User: A lone tryptophan sits among the helices of the binding site on this target, a prophage protein from Enterobacteriaceae.

The target sequence is: MNPVSLCDAKCRVQQAQEMLSLWLEATTNDDRTANLLGGVLTMLDGIPDVMDAAEGELCVMDALTRSGGKA

The starting minibinder, of 86 residues, is: PTAEERRRRVVGLMTRIKTLVNLVGVIVERYRLSELPAVKEIRRMYERLKGGYERRIKELLEEGILSREDVELIERLAREEVAAMS

Computed backbone of the complex, before any changes:
């Protein structure tokens, strides 16, 4: 079993942001759907950037652990 | 849109949202012991996203737009989508 990576999860969030934005733009005469879509987009905002930051932090931690702190 | 068409749209949307909840949840679980600042921020964002999903499902059930069977379908499809990424 090959678990989902940070990069995979980030890409899927970004793809969803793009698709949901297009879906919202195409939504007419359905205020409830538009409200739901907008709310979800707000909740997703910033997640890819934080995932990038987390990947960077984990890479640094791995390097320090592997080197035993010698670098 | 007819009630059936609205239901199908809502099922599709909620499935996509639950898939994202599950994906972020995989990351949160993998790094659950981490004290790294950005990892902790992911945990906070996960809880917000999960809570939003749960609140909206409850509302859709109460309004009769979704049935319990629809919610079971949503959650099954979302689990299958995450599993397919392996």
């Amino acid at each position: 079993m090959n678990p989902v990576s940070l990069c995979d999860a980030k890409c899927r969030v970004q793809q969803a942001q793009e698709m949901l934005s297009l879906w919202l733009e195409a939504t007419t005469n359905d205020d409830r759907t538009a409200n739901l879509l907008g709310g979800v987009l707000t909740m997703l905002d910033g997640i890819p950037d934080v995932m990038d930051a987390a990947e960077g932090e984990l890479c640094v931690m791995d390097a320090l652990t592997r080197s035993g702190g010698k670098a | 849109p007819t009630a059936e068409e609205r239901r199908r749209r809502v099922v599709g949307l909620m499935t996509r949202i639950k898939t994202l909840v599950n994906l972020v949840g995989v990351i949160v679980e993998r790094y659950r012991l981490s004290e790294l600042p950005a990892v902790k921020e992911i945990r906070r964002m996960y809880e917000r996203l999960k809570g939003g999903y749960e609140r909206r499902i409850k509302e859709l059930l109460e309004e009769g737009i979704l049935s319990r069977e629809d919610v079971e379908l949503i959650e099954r499809l979302a689990r299958e989508e995450v599993a397919a990424m392996s």

Would arginine in place of the binder's Ile17 be expected to impair recognition?

Expert: Every structure and outcome here is computed, so each is a plausible estimate and none is a measurement. Yes, predicted recognition falls sharply. Ile17 rests against target Val40, whereas the arginine variant cannot be placed reliably. A charge is probably unwelcome on this nonpolar patch.

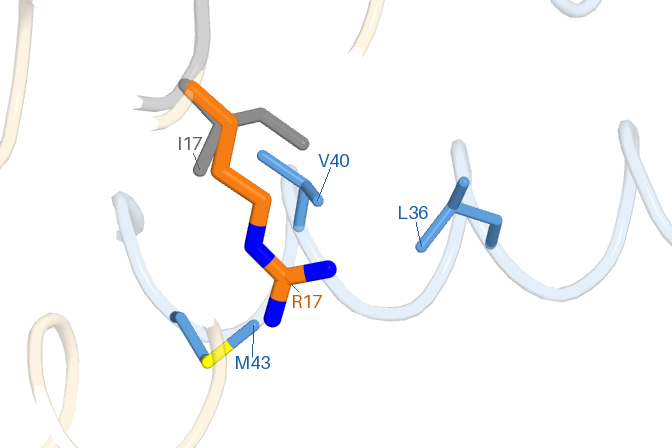
Arginine (orange) in place of Ile17 (gray), overlaid on the earlier pose, with target Leu36, Val40 and Met43 in blue. Each close-up shows one of several predicted models, with close polar atoms joined by dashes; a bond that most other predictions lack is treated as absent in the text.

User: Does threonine in place of Val82 leave predicted binding about equal?

Expert: No, modelled binding is weaker. Val82 only grazes target Val4, and threonine makes no lasting contact. So small a contact may not explain the whole loss.

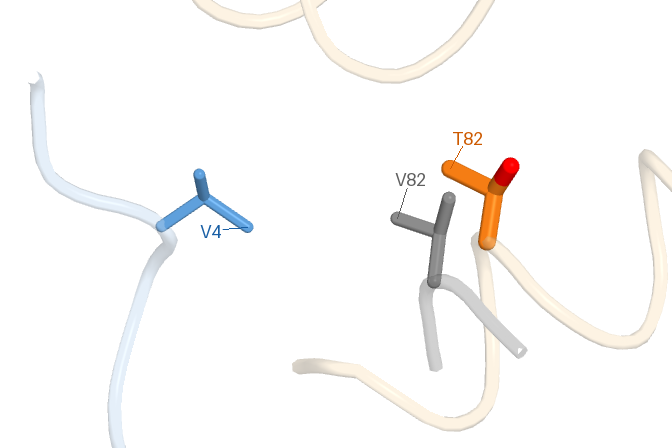
Threonine in place of Val82, with target Val4.

User: Is the predicted effect of isoleucine in place of Arg16 positive, negative or null?

Expert: Positive, and this variant becomes the current lead. Both side chains lie against target Met19, but a nonpolar one presumably suits methionine better.

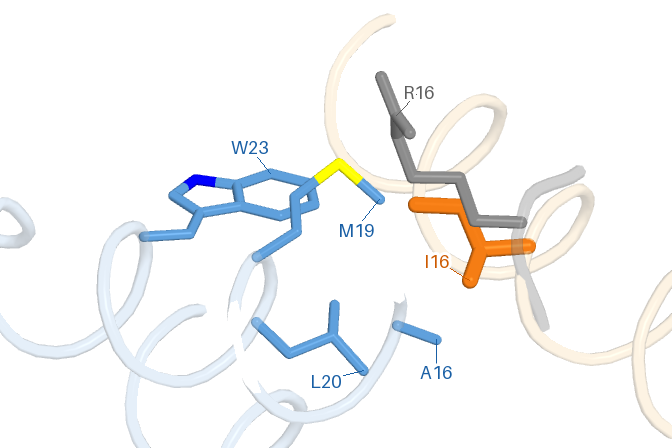
Isoleucine in place of Arg16, with target Ala16, Met19, Leu20 and Trp23.

User: Could leucine in place of Met85 boost predicted affinity?

Expert: No, it likely stays level. Methionine touches target Val4 and Arg12, while leucine keeps only Arg12, apparently at little cost.

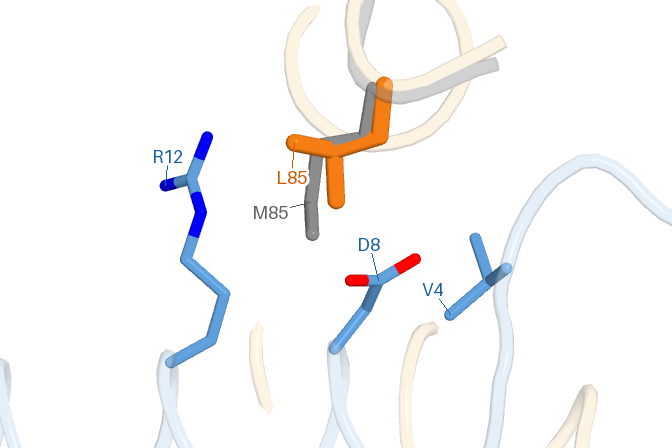
Leucine in place of Met85, with target Val4, Asp8 and Arg12.

User: With tyrosine in place of Leu13, does modelled binding match, exceed or fall short of the current lead's?

Expert: It falls far short. Leu13 nestles among target Trp23, Leu36, Leu37 and Val40. Tyrosine trades Val40 for Thr33, and binder Leu23 loses target Ala9. The larger ring and its hydroxyl probably fit this pocket poorly.

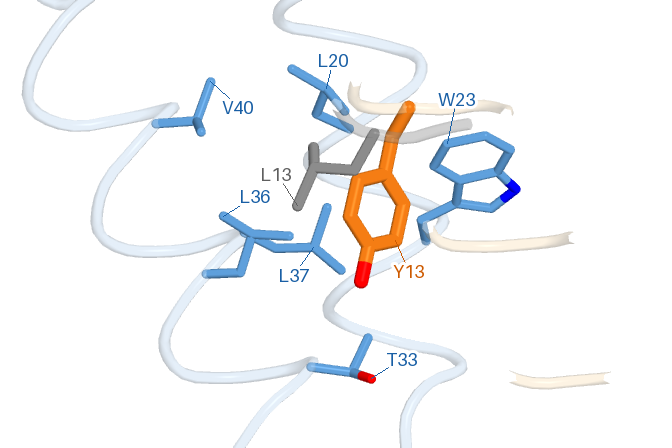
Tyrosine in place of Leu13, with target Trp23, Thr33, Leu36, Leu37 and Val40.

User: Tryptophan in place of Glu81 would impair predicted recognition. True?

Expert: True, it is expected to suffer. Glu81 forms a salt bridge with target Arg12, and tryptophan offers no stable contact in exchange.

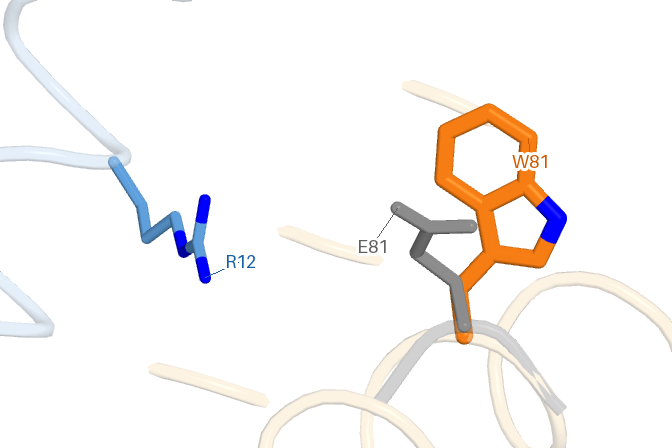
Tryptophan in place of Glu81, with target Arg12.

User: With tryptophan in place of Arg9, computed binding about equals the current lead's. True or false?

Expert: True. Arg9 touches target Trp23 and pairs with Asp30. Tryptophan meets Trp23 and Thr33, while binder Leu23 loses target Ala9. The new packing may offset the lost salt bridge.

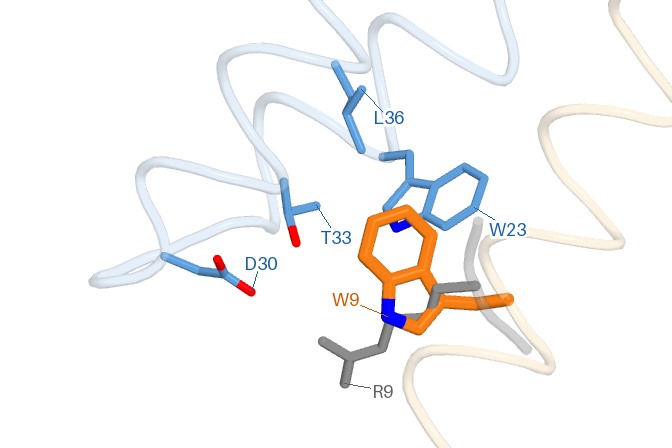
Tryptophan in place of Arg9, with target Trp23, Asp30 and Thr33.

User: Which way does proline in place of the binder's Leu36 move predicted affinity, if at all?

Expert: Steeply down. Either residue at this loop position touches target Glu57, Leu58 and Met61, though binder Leu23 again loses target Ala9. The contacts explain little; proline may strain the loop's backbone.

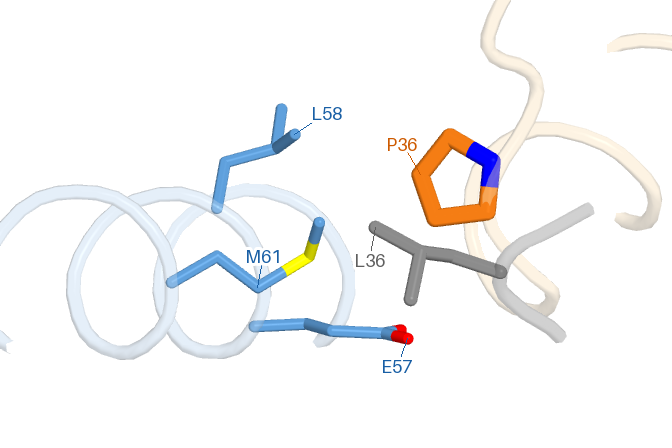
Proline in place of binder Leu36, with target Glu57, Leu58 and Met61.

User: Could arginine in place of Ala84 strengthen modelled binding?

Expert: No, it likely holds steady. Neither residue has a persistent contact with the target.

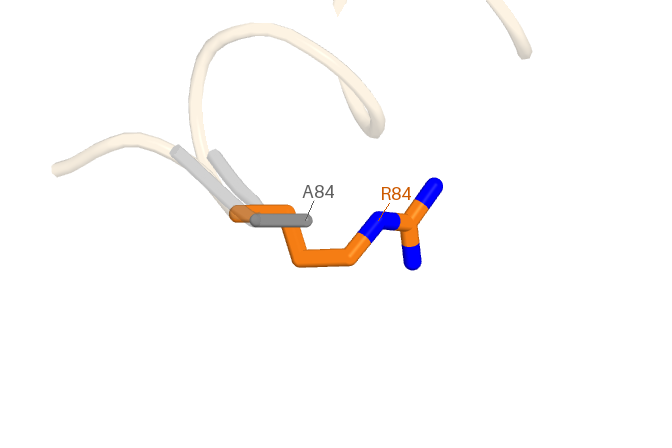
Arginine in place of Ala84, with no target residue near enough to draw.

User: Does aspartate in place of Arg56 retain, exceed or fall short of the current lead's predicted binding?

Expert: It exceeds it, and the replacement joins Ile16 in the current lead. Both residues touch target Leu36, but now binder Val10 and Leu60 reach it too, and binder Glu59 pairs with target Arg32. Removing a positive charge near Arg32 plausibly lets this region settle closer.

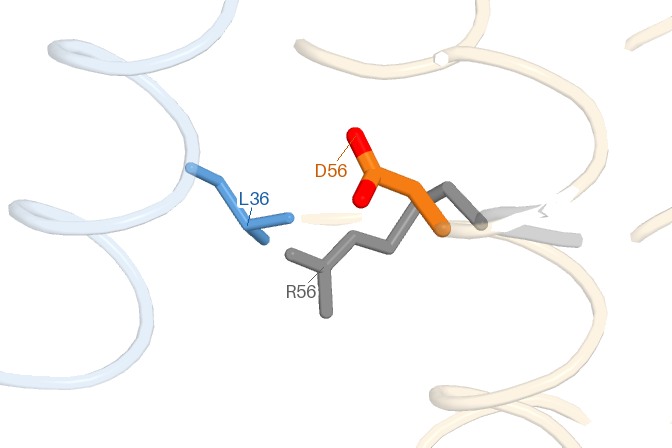
Aspartate in place of Arg56, with target Leu36.

User: Threonine in place of Ile27 would weaken modelled recognition. Is that so?

Expert: Yes, it is predicted to weaken. Ile27 covers target Leu6 and Ala9, whereas the smaller, more polar threonine reaches only Leu6, with no evident compensation.

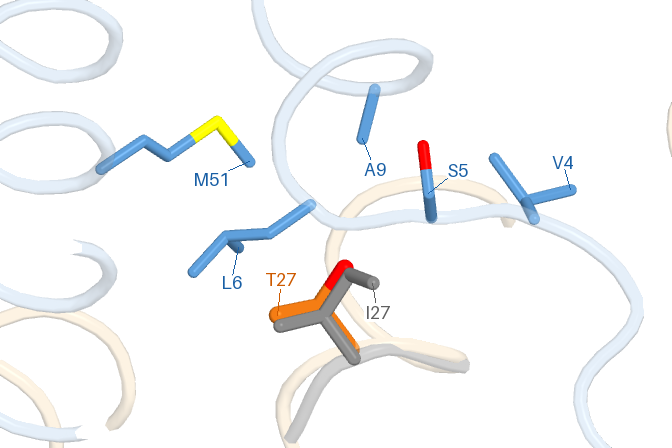
Threonine in place of Ile27, with target Leu6 and Ala9.

User: Lysine in place of Arg30 leaves predicted binding about equal. True or false?

Expert: True. Either side chain hydrogen-bonds to the backbone of target Val4. Binder Pro37 also meets target Glu57 in this round, without clear benefit.

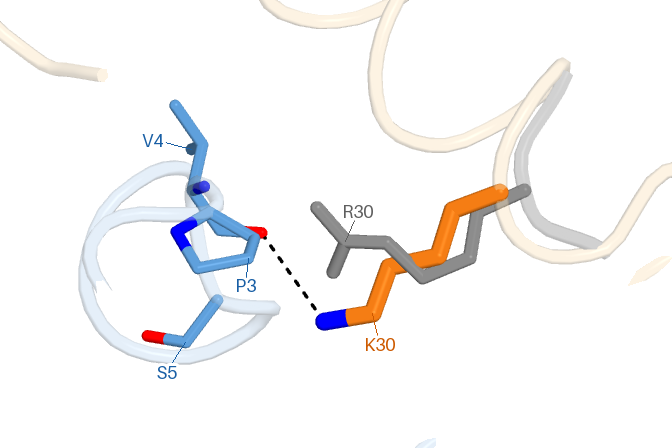
Lysine in place of Arg30, with target Pro3, Val4 and Ser5.

User: Is arginine in place of Met85 positive, negative or neutral for computed affinity?

Expert: Strongly negative. Arginine loses methionine's contact with target Val4 and brings a positive charge beside target Arg12, which probably repels it. Binder Val39 and Glu63 also lose their packing against target Leu58 and Arg32, respectively.

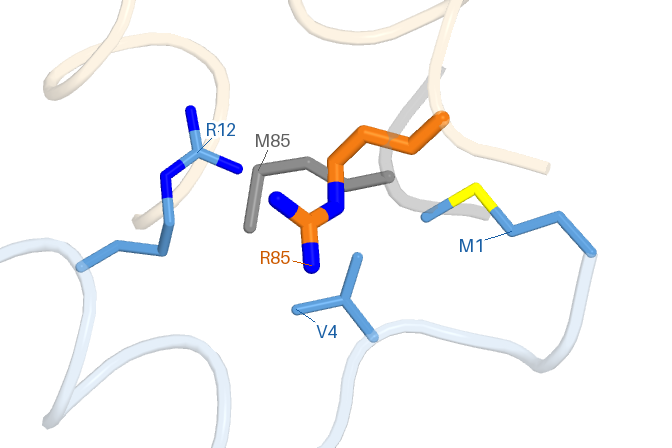
Arginine in place of Met85, with target Met1, Val4 and Arg12.

User: Might isoleucine in place of Val39 boost predicted binding?

Expert: No, it likely stays level. The contact shifts from target Leu58 to Ala54, seemingly an even nonpolar trade.

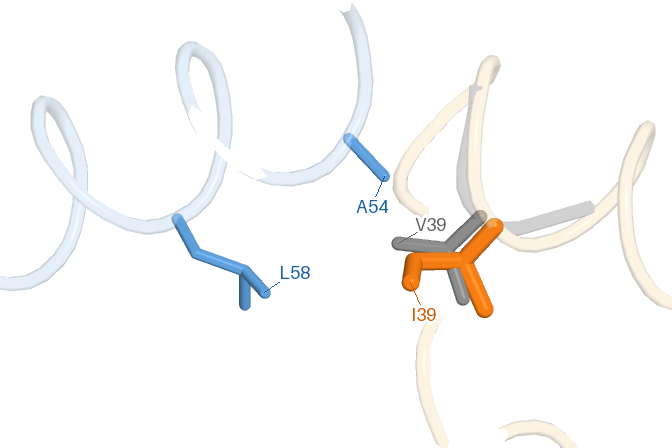
Isoleucine in place of Val39, with target Ala54 and Leu58.

User: With leucine in place of Ile42, does expected binding match, surpass or trail the current lead's?

Expert: It surpasses it, so Leu42 is carried forward. Both residues sit against target Val50 and Met51, and binder Val24 actually loses Met51. The contacts leave the gain unexplained, though leucine's shape may fit more comfortably.

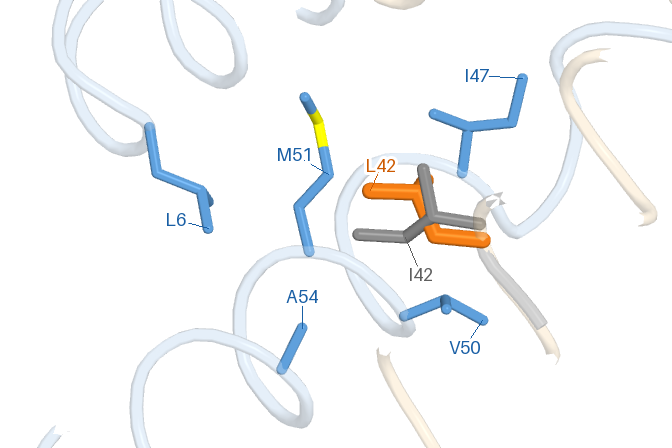
Leucine in place of Ile42, with target Ile47, Val50 and Met51.

User: Tyrosine in place of the binder's Leu20 would impair predicted recognition. True?

Expert: Not true; it is expected to stay steady. Tyrosine keeps target Arg12, Val13 and Ala16 but gives up Leu44. Changes elsewhere may balance out: binder Ile16 gains target Trp23, for example, while binder Val10 loses target Leu36.

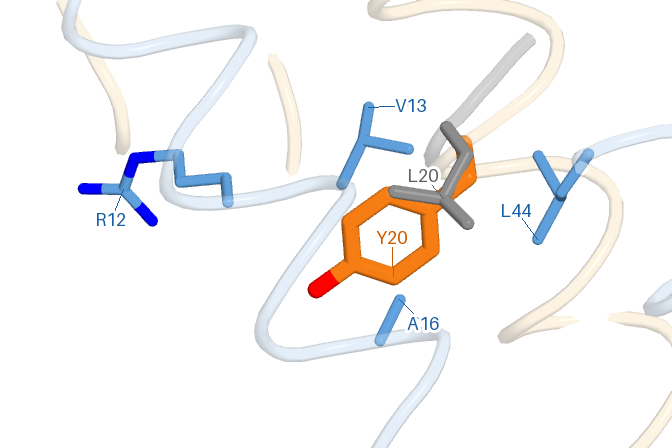
Tyrosine in place of binder Leu20, with target Arg12, Val13, Ala16 and Leu44.

User: With proline in place of Glu59, is modelled binding about equal to the current lead's?

Expert: Yes, about equal. The salt bridge to target Arg32 disappears, along with some packing elsewhere, and proline holds no contact of its own. The contacts do not show why this is tolerated.

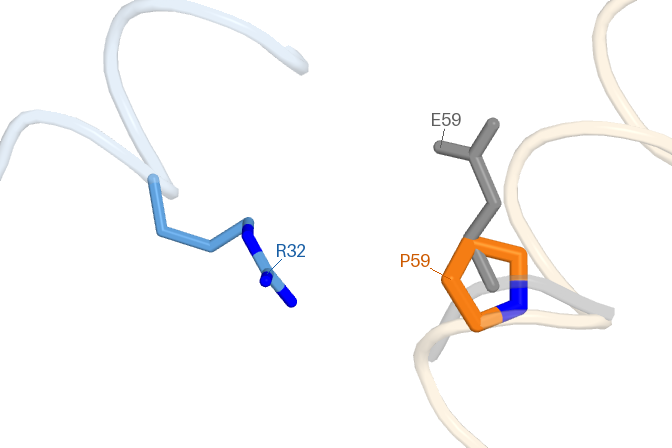
Proline in place of Glu59, with target Arg32.

User: Is the predicted effect of asparagine in place of Ile27 positive, negative or null?

Expert: Essentially null. Asparagine keeps target Leu6, while both this position and binder Leu23 lose target Ala9. However, it hydrogen-bonds to the backbone of target Val4 and Leu6, and binder Tyr31 gains Leu6. That may supply the compensation threonine lacks.

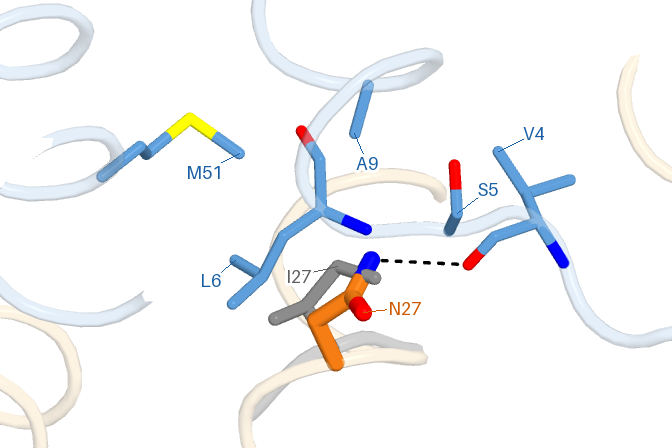
Asparagine in place of Ile27, with target Val4, Leu6 and Ala9.

User: Which design ranks highest overall?

Expert: The one combining Ile16, Leu42 and Asp56. It is predicted to bind far better than the start, with a confidently modelled interface.

Its sequence is: PTAEERRRRVVGLMTIIKTLVNLVGVIVERYRLSELPAVKELRRMYERLKGGYERDIKELLEEGILSREDVELIERLAREEVAAMS

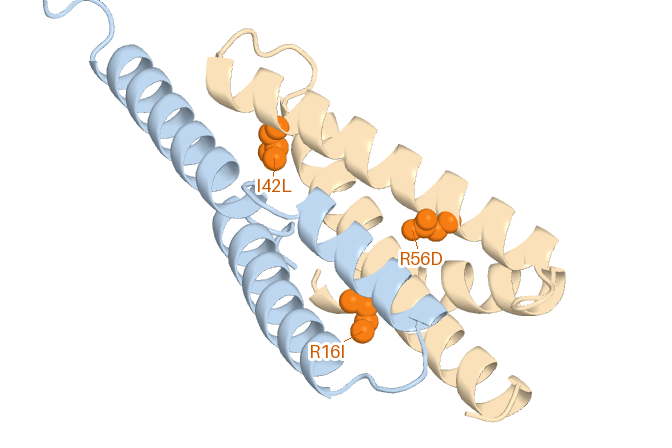
The whole complex, with the target pale blue, the binder pale orange and the replaced side chains as orange spheres.

User: What does this target want from a binder?

Expert: The predictions favor a nonpolar face built mainly from two helices. On the first, binder Leu13 fits beside target Trp23, Ile16 meets target Met19, and Ile17 covers target Val40. Position 20 accepts leucine or tyrosine, and position 27 takes isoleucine for packing or asparagine for backbone hydrogen bonds. On the second, leucine is preferred at 42, against target Val50 and Met51.

Around that face, the predictions favor acidic side chains near the target's arginines: binder Glu81 by Arg12, and Asp56 in the region of Arg32. Methionine or leucine suits binder position 85.

Above all, they argue against arginine at binder positions 17 and 85, tyrosine at 13 and proline in the loop at 36. Threonine at 27 or 82 and tryptophan at 81 carry smaller but clear predicted costs.